Biochemist: The target is the flagellar biosynthesis repressor FlbT from Pseudomonadota.

Target sequence: MALKVELKPKERIIIGQVVIRNDEQRTRFFIEGDAPILREKDILTAATADSPAKKIYLALQLMYLAEDPMHQHELYFQLVRDFVNAAPSSLPHIHEINNRILSSELYKALKAAKKLIAYEAELIENATRA

Starting nanobody: EVQLVESGGGLVQAGGSLRLSCAASGFTVRSYNMGWYRQAPGKQRVVVASIFKGGLTMYSNSVKGRFTISRDNAKNTVYLQMNSLKPEDTAVYYCAKRGSARSPNPERRKTYWGQGTQVTVSS

Backbone model:
Amino acid sequence: MALKVELKPKERIIIGQVVIRNDEQRTRFFIEGDAPILREKDILTAATADSPAKKIYLALQLMYLAEDPMHQHELYFQLVRDFVNAAPSSLPHIHEINNRILSSELYKALKAAKKLIAYEAELIENATRA
Amino acid sequence: EVQLVESGGGLVQAGGSLRLSCAASGFTVRSYNMGWYRQAPGKQRVVVASIFKGGLTMYSNSVKGRFTISRDNAKNTVYLQMNSLKPEDTAVYYCAKRGSARSPNPERRKTYWGQGTQVTVSS
Repeated sequence: MALKVELKPKERIIIGQVVIRNDEQRTRFFIEGDAPILREKDILTAATADSPAKKIYLALQLMYLAEDPMHQHELYFQLVRDFVNAAPSSLPHIHEINNRILSSELYKALKAAKKLIAYEAELIENATRA
Repeated sequence: EVQLVESGGGLVQAGGSLRLSCAASGFTVRSYNMGWYRQAPGKQRVVVASIFKGGLTMYSNSVKGRFTISRDNAKNTVYLQMNSLKPEDTAVYYCAKRGSARSPNPERRKTYWGQGTQVTVSS
């Protein structure tokens, strides 16, 4: 089954191992095959992953994109251990992400990691106010 | 036709061991992520162990160190070795063939299930 995609002007999309950047016009196309896809709003880079939770998201993103994700699994678990040690209250969020990885549902793991990022922002905001 | 047949369940005393088997047909277990799930009465089905097509294994915290997932590609069979069993391990255990972990297409992410095998751990 083909996936229909519409890109805004200048919008980027990752398909498999490549980044496509749209030109000046809206573009519509179909994607056939079994490759990972990330829309620009879901892409983090090393430069934009500037918090521990964002680094966890980036590790999951790399795991989702990788053909052989063994190293990305190792990186992910190291980052998660450090995060939980620093913020034990995050365990429910980590548990959800880990269950998604364990179930081979990496796109849902990325969604759950966005919730972790939001939770981290709340922790940081509360700590700076206290 | 994808078919998964679990066996090896039964009644066992706490501290005991069981080995579950999942005989697969219609596909090659080496080529897919495979998993063991369990469902206790009144609870949701939850994943306990996975073996990824590259050979990496992963476990839930509740079974890590006690359970071992493995596969025999020649017999097209996946195993779950369960040691140091506890009453809380009592559940129906299901073998699962996972779809693509990376595909955005729901049909490619579809999971196929076996019929389940009962494991009961008495204290």

Structural biologist: All structures and binding outcomes here are computed predictions, not measured results.

Biochemist: Numbering sequentially along each chain, what does the nanobody edit R98D do?

Structural biologist: It is disfavored by the calculation, so the start remains the incumbent. In CDR3, R98 lies against target S103 and S104, hydrogen-bonds to the backbone of the former and forms a salt bridge with target E105. The aspartate variant has no reliable placement, though an acid near E105 could plausibly be repelled.

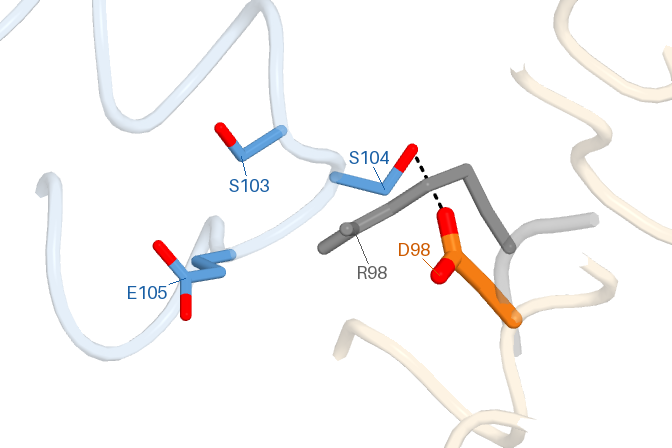
R98D, with the old side chain gray, the new one orange and target S103, S104 and E105 blue. Dashes in these pictures mark polar contacts in a single prediction; the description keeps to bonds found in a majority of the models.

Biochemist: What about S50M+A101L?

Structural biologist: The pair is strongly disfavored. In the incumbent, S50 of CDR2 rests on target L102 and hydrogen-bonds to its backbone, while A101 of CDR3 touches target S104 and shares a backbone hydrogen bond with target L106. The variant cannot be placed confidently. Both side chains grow, suggesting crowding, but their effects are not separated here.

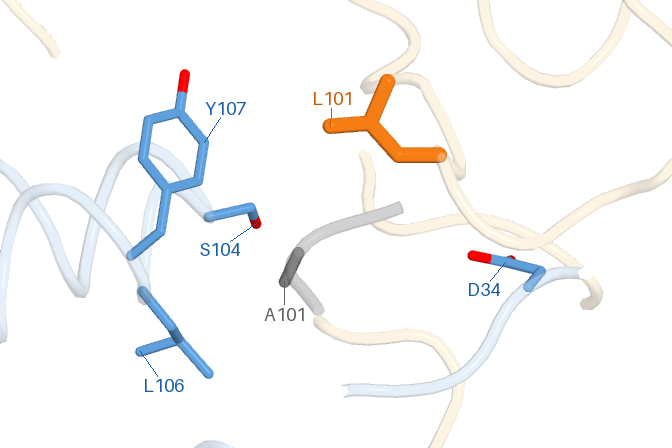
A101L laid onto the earlier design's pose, near target D34, S104, L106 and Y107.

Biochemist: And S100T, in CDR3?

Structural biologist: The calculation is about neutral, and serine stays. Its hydrogen bond to target D34 gives way to a glancing touch from threonine, while binder N33 and S50 lose packing against target S104 and L102, respectively. That hydrogen bond seems dispensable.

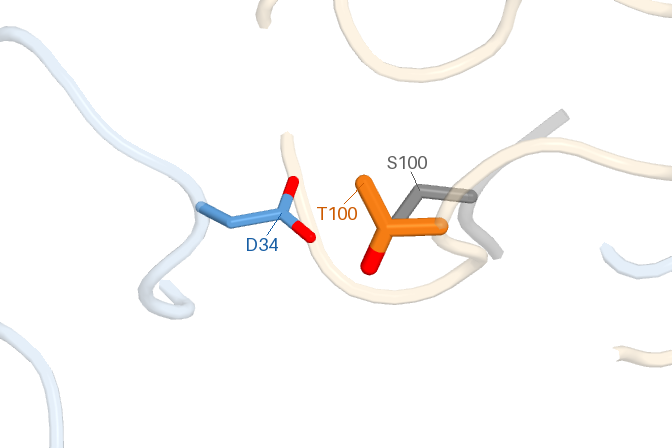
S100T beside target D34.

Biochemist: How does S50D+R102Y fare?

Structural biologist: It is heavily disfavored, with no trustworthy pose. The incumbent's R102, in CDR3, lies against target P36 and Y64 and hydrogen-bonds to the backbones of Y64 and L65. Tyrosine may fail to replace those bonds, or aspartate may bury a charge against target L102; either could be responsible.

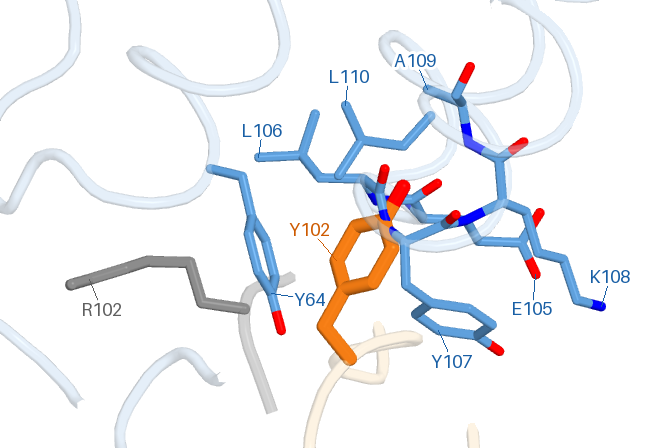
R102Y laid onto the earlier design's pose, with target Y64 and E105 through L110.

Biochemist: What happens with R98L?

Structural biologist: The calculation strongly favors it, and it becomes the incumbent. Leucine gives up arginine's salt bridge and hydrogen bond but still touches target S104. Binder Y37 gains a hydrogen bond to target S103, the backbone of binder G99 gains one to target S104, and binder P104 meets target D34, although binder N33 loses some packing. A shorter, uncharged side chain may let its neighbors settle closer. So the lost salt bridge alone is unlikely to explain R98D.

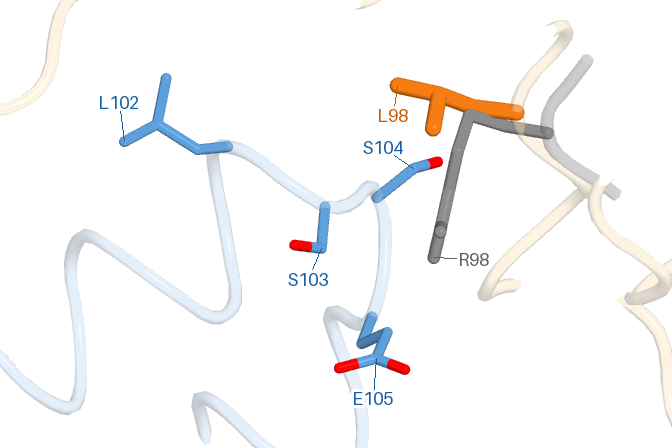
R98L with target L102, S103, S104 and E105.

Biochemist: What does A101Q do on that background?

Structural biologist: It is disfavored, so alanine stays. Glutamine keeps contact with target S104 but trades L106 for E105. The hydrogen bond from binder G99 disappears, as does the packing of binder P104 and R108 against target D34. The longer, polar side chain may displace the loop.

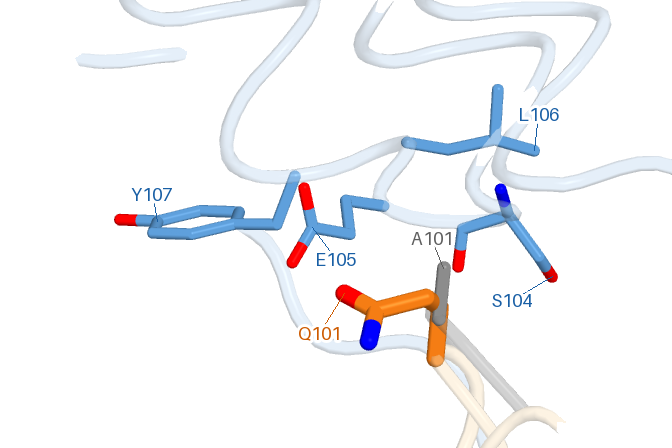
A101Q with target S104, E105, L106 and Y107.

Biochemist: And S50W?

Structural biologist: This is strongly disfavored. The variant yields no dependable pose, so I can only infer that an indole ring is too bulky for the spot where serine reaches the backbone of target L102.

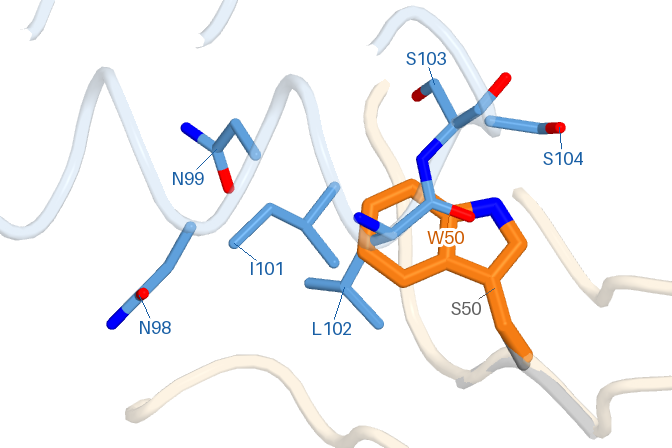
S50W laid onto the earlier design's pose, with target N98, N99 and I101 through S104.

Biochemist: What comes of S50E+P104L?

Structural biologist: The calculation disfavors it by a wide margin, and its placement is uncertain. Glutamate brings length and charge to serine's spot by target L102. Leucine replaces a rigid CDR3 proline that rests against target G33, D34 and I37. Position 50 is a reasonable suspect, but the pair cannot tell us how P104L behaves alone.

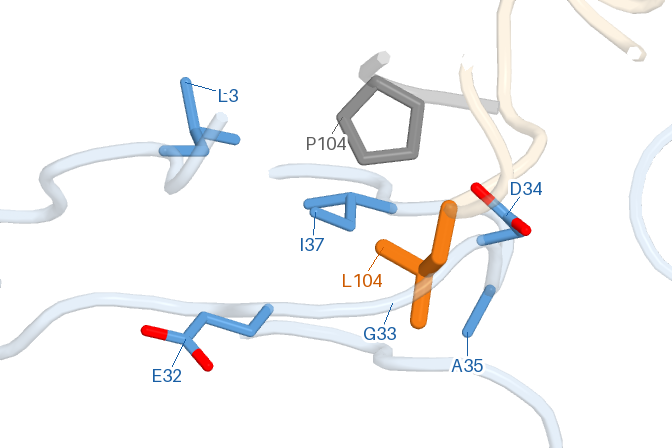
P104L laid onto the earlier design's pose, near target L3, G33, D34 and I37.

Biochemist: How about R108E, in CDR3?

Structural biologist: It is strongly disfavored. Arginine lies against target D34 and forms a salt bridge with it. Glutamate stays close, putting negative charges together, and repulsion is the likely cost. Binder S100 gains a hydrogen bond to D34, but binder S103 and P104 lose their packing there.

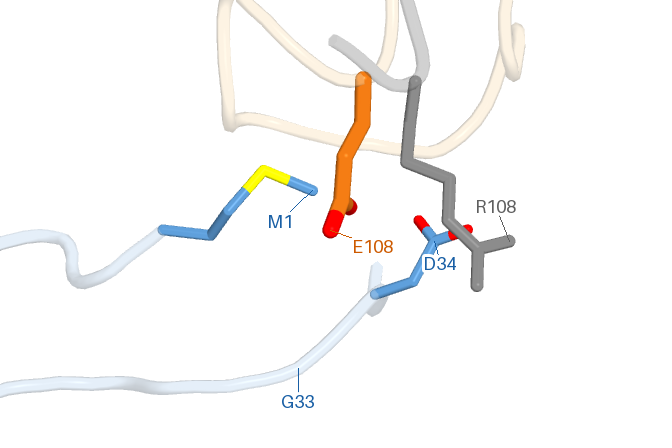
R108E with target M1, G33 and D34.

Biochemist: And R108H?

Structural biologist: That comes out about level, and the incumbent keeps arginine. Histidine still touches target D34 and replaces the salt bridge with a hydrogen bond, while binder P104 loses contact with D34. Apparently a hydrogen-bonding partner can suffice here without a full positive charge.

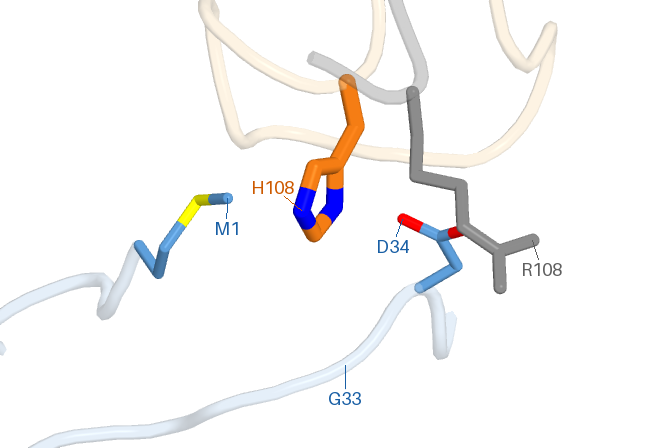
R108H with target M1, G33 and D34.

Biochemist: What does P104H do?

Structural biologist: It is favored and joins R98L in the incumbent. Where proline touches target G33, D34 and I37, histidine keeps I37 and reaches L3. Its flat ring may cover these hydrophobic strand residues better.

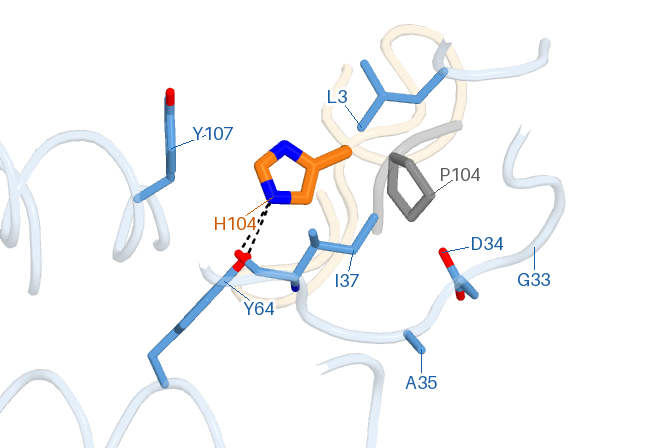
P104H among target residues including L3, G33, D34 and I37.

Biochemist: What about S103Y, next door in the binder?

Structural biologist: The calculation disfavors it, so serine is retained. Its hydrogen bond to target D34 becomes simple packing with tyrosine. Binder A101 also loses its contacts with target S104, and binder H104 leaves target I37, suggesting that the large ring disturbs the surrounding loop.

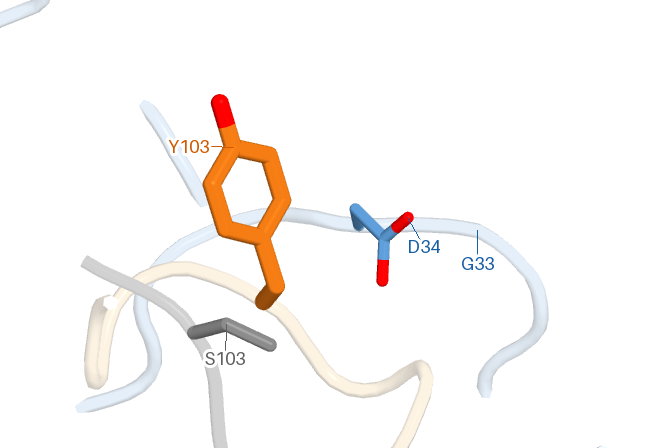
Binder S103Y with target G33 and D34.

Biochemist: How does N33D+L56V fare?

Structural biologist: The pair is favored, and both edits enter the incumbent. In CDR1, D33 keeps asparagine's hydrogen bond to target S104 and adds packing against it. In CDR2, V56 keeps leucine's contact with target H73 and adds M70, a suitable nonpolar partner. Backbone hydrogen bonds from binder G99 and A101 to target S104 are lost. The added packing may outweigh that, but neither edit can be credited alone.

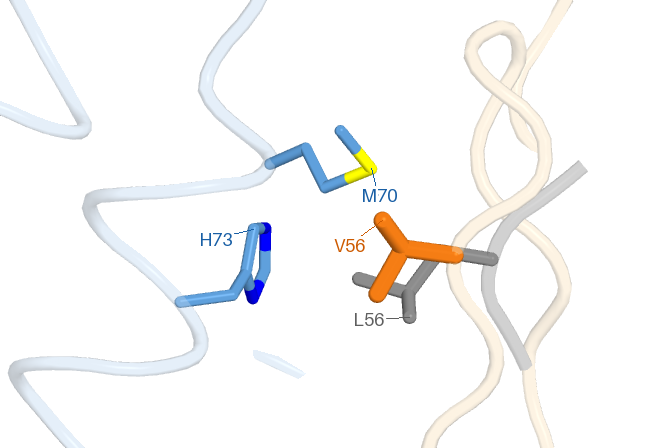
L56V with target M70 and H73.

Biochemist: What happens with R102N?

Structural biologist: It is disfavored, and arginine stays. In this incumbent, R102 lies along target P36, A66 and E67 and hydrogen-bonds to the backbones of Y64, L65 and A66. Asparagine only touches target A35 and P36, and binder R109 loses contact with target Y107. The shorter side chain probably cannot reach those backbone carbonyls.

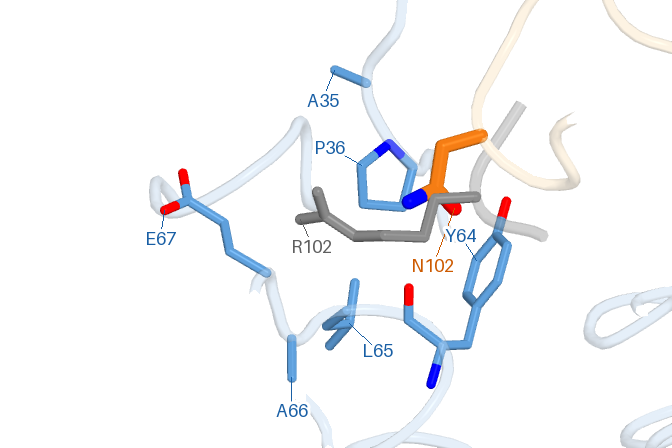
R102N with target A35, P36 and Y64 through E67.

Biochemist: And S50M by itself?

Structural biologist: The calculation strongly disfavors it and finds no convincing pose. Methionine is longer than serine and lacks a hydroxyl to offer the backbone of target L102. This edit could therefore account for the S50M+A101L result, although the background differs and A101L remains untested alone.

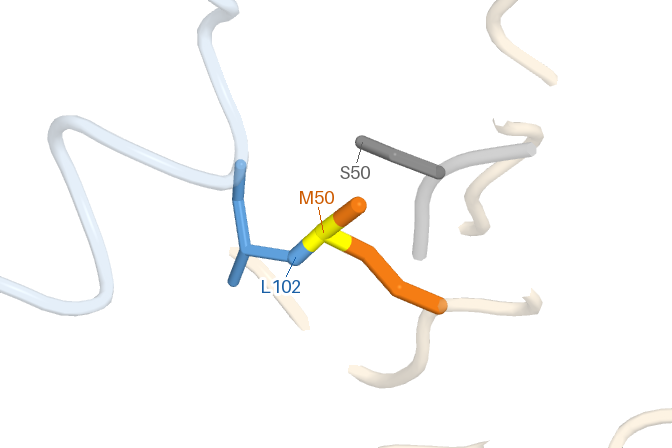
S50M beside target L102.

Biochemist: What about N105I, in CDR3?

Structural biologist: It is neither favored nor disfavored, so asparagine stays. N105 only grazes target M1, whereas isoleucine rests against both M1 and D34. Binder H104 gains contact with target D34, but binder P106 loses M1, so the changes may cancel.

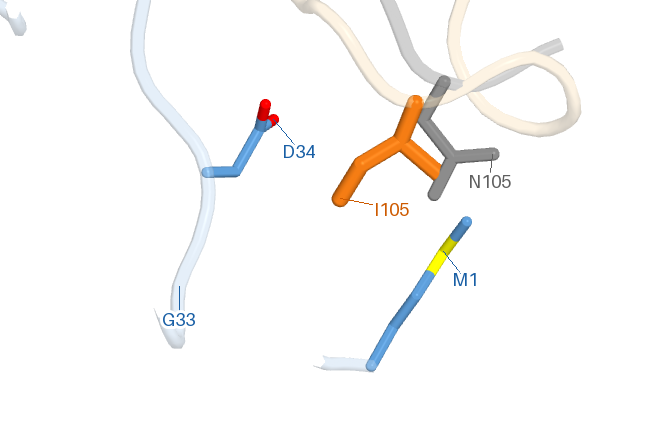
N105I with target M1, G33 and D34.

Biochemist: Which design ranks best overall?

Structural biologist: The one carrying N33D+L56V+R98L+P104H. The calculation favors it strongly over the start, and its interface is predicted with confidence.

Its sequence: EVQLVESGGGLVQAGGSLRLSCAASGFTVRSYDMGWYRQAPGKQRVVVASIFKGGVTMYSNSVKGRFTISRDNAKNTVYLQMNSLKPEDTAVYYCAKLGSARSHNPERRKTYWGQGTQVTVSS

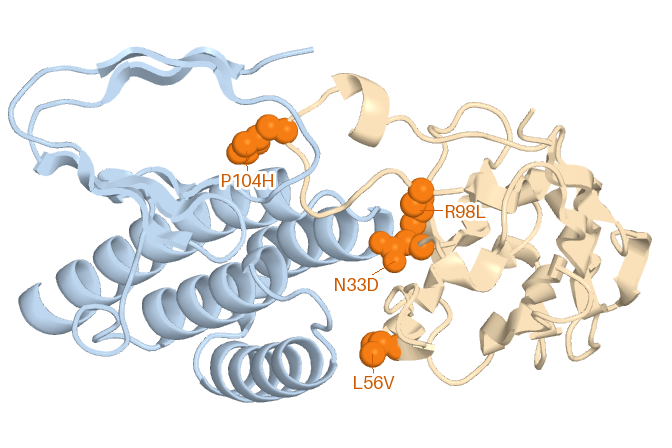
The final complex, with the target pale blue, the binder pale orange and side chains that differ from the start as orange spheres.

Biochemist: So what does FlbT want from a binder?

Structural biologist: The predictions favor a close fit around target L102, S103 and S104. Binder V47, S50 and M58 gather around L102, binder Y37 and D33 supply hydrogen bonds, and leucine is preferred at 98 over arginine or aspartate. Small side chains suit binder positions 50 and 101: every variant replacing S50 is strongly disfavored, though only methionine and tryptophan appear alone. Nearby, binder F52 and V56 offer nonpolar surfaces to target H73.

Along CDR3, the predictions favor a long hydrogen-bond donor at 102 and histidine at 104, against target L3 and I37. Target D34 is best met by serine at binder 103 and arginine or histidine at 108. Binder positions 100 and 105 tolerate the edits tried. The calculation argues against bulk at 50, 101 and 103, shortening 102 to asparagine, and acids at 98 or 108, where the target already presents a negative charge.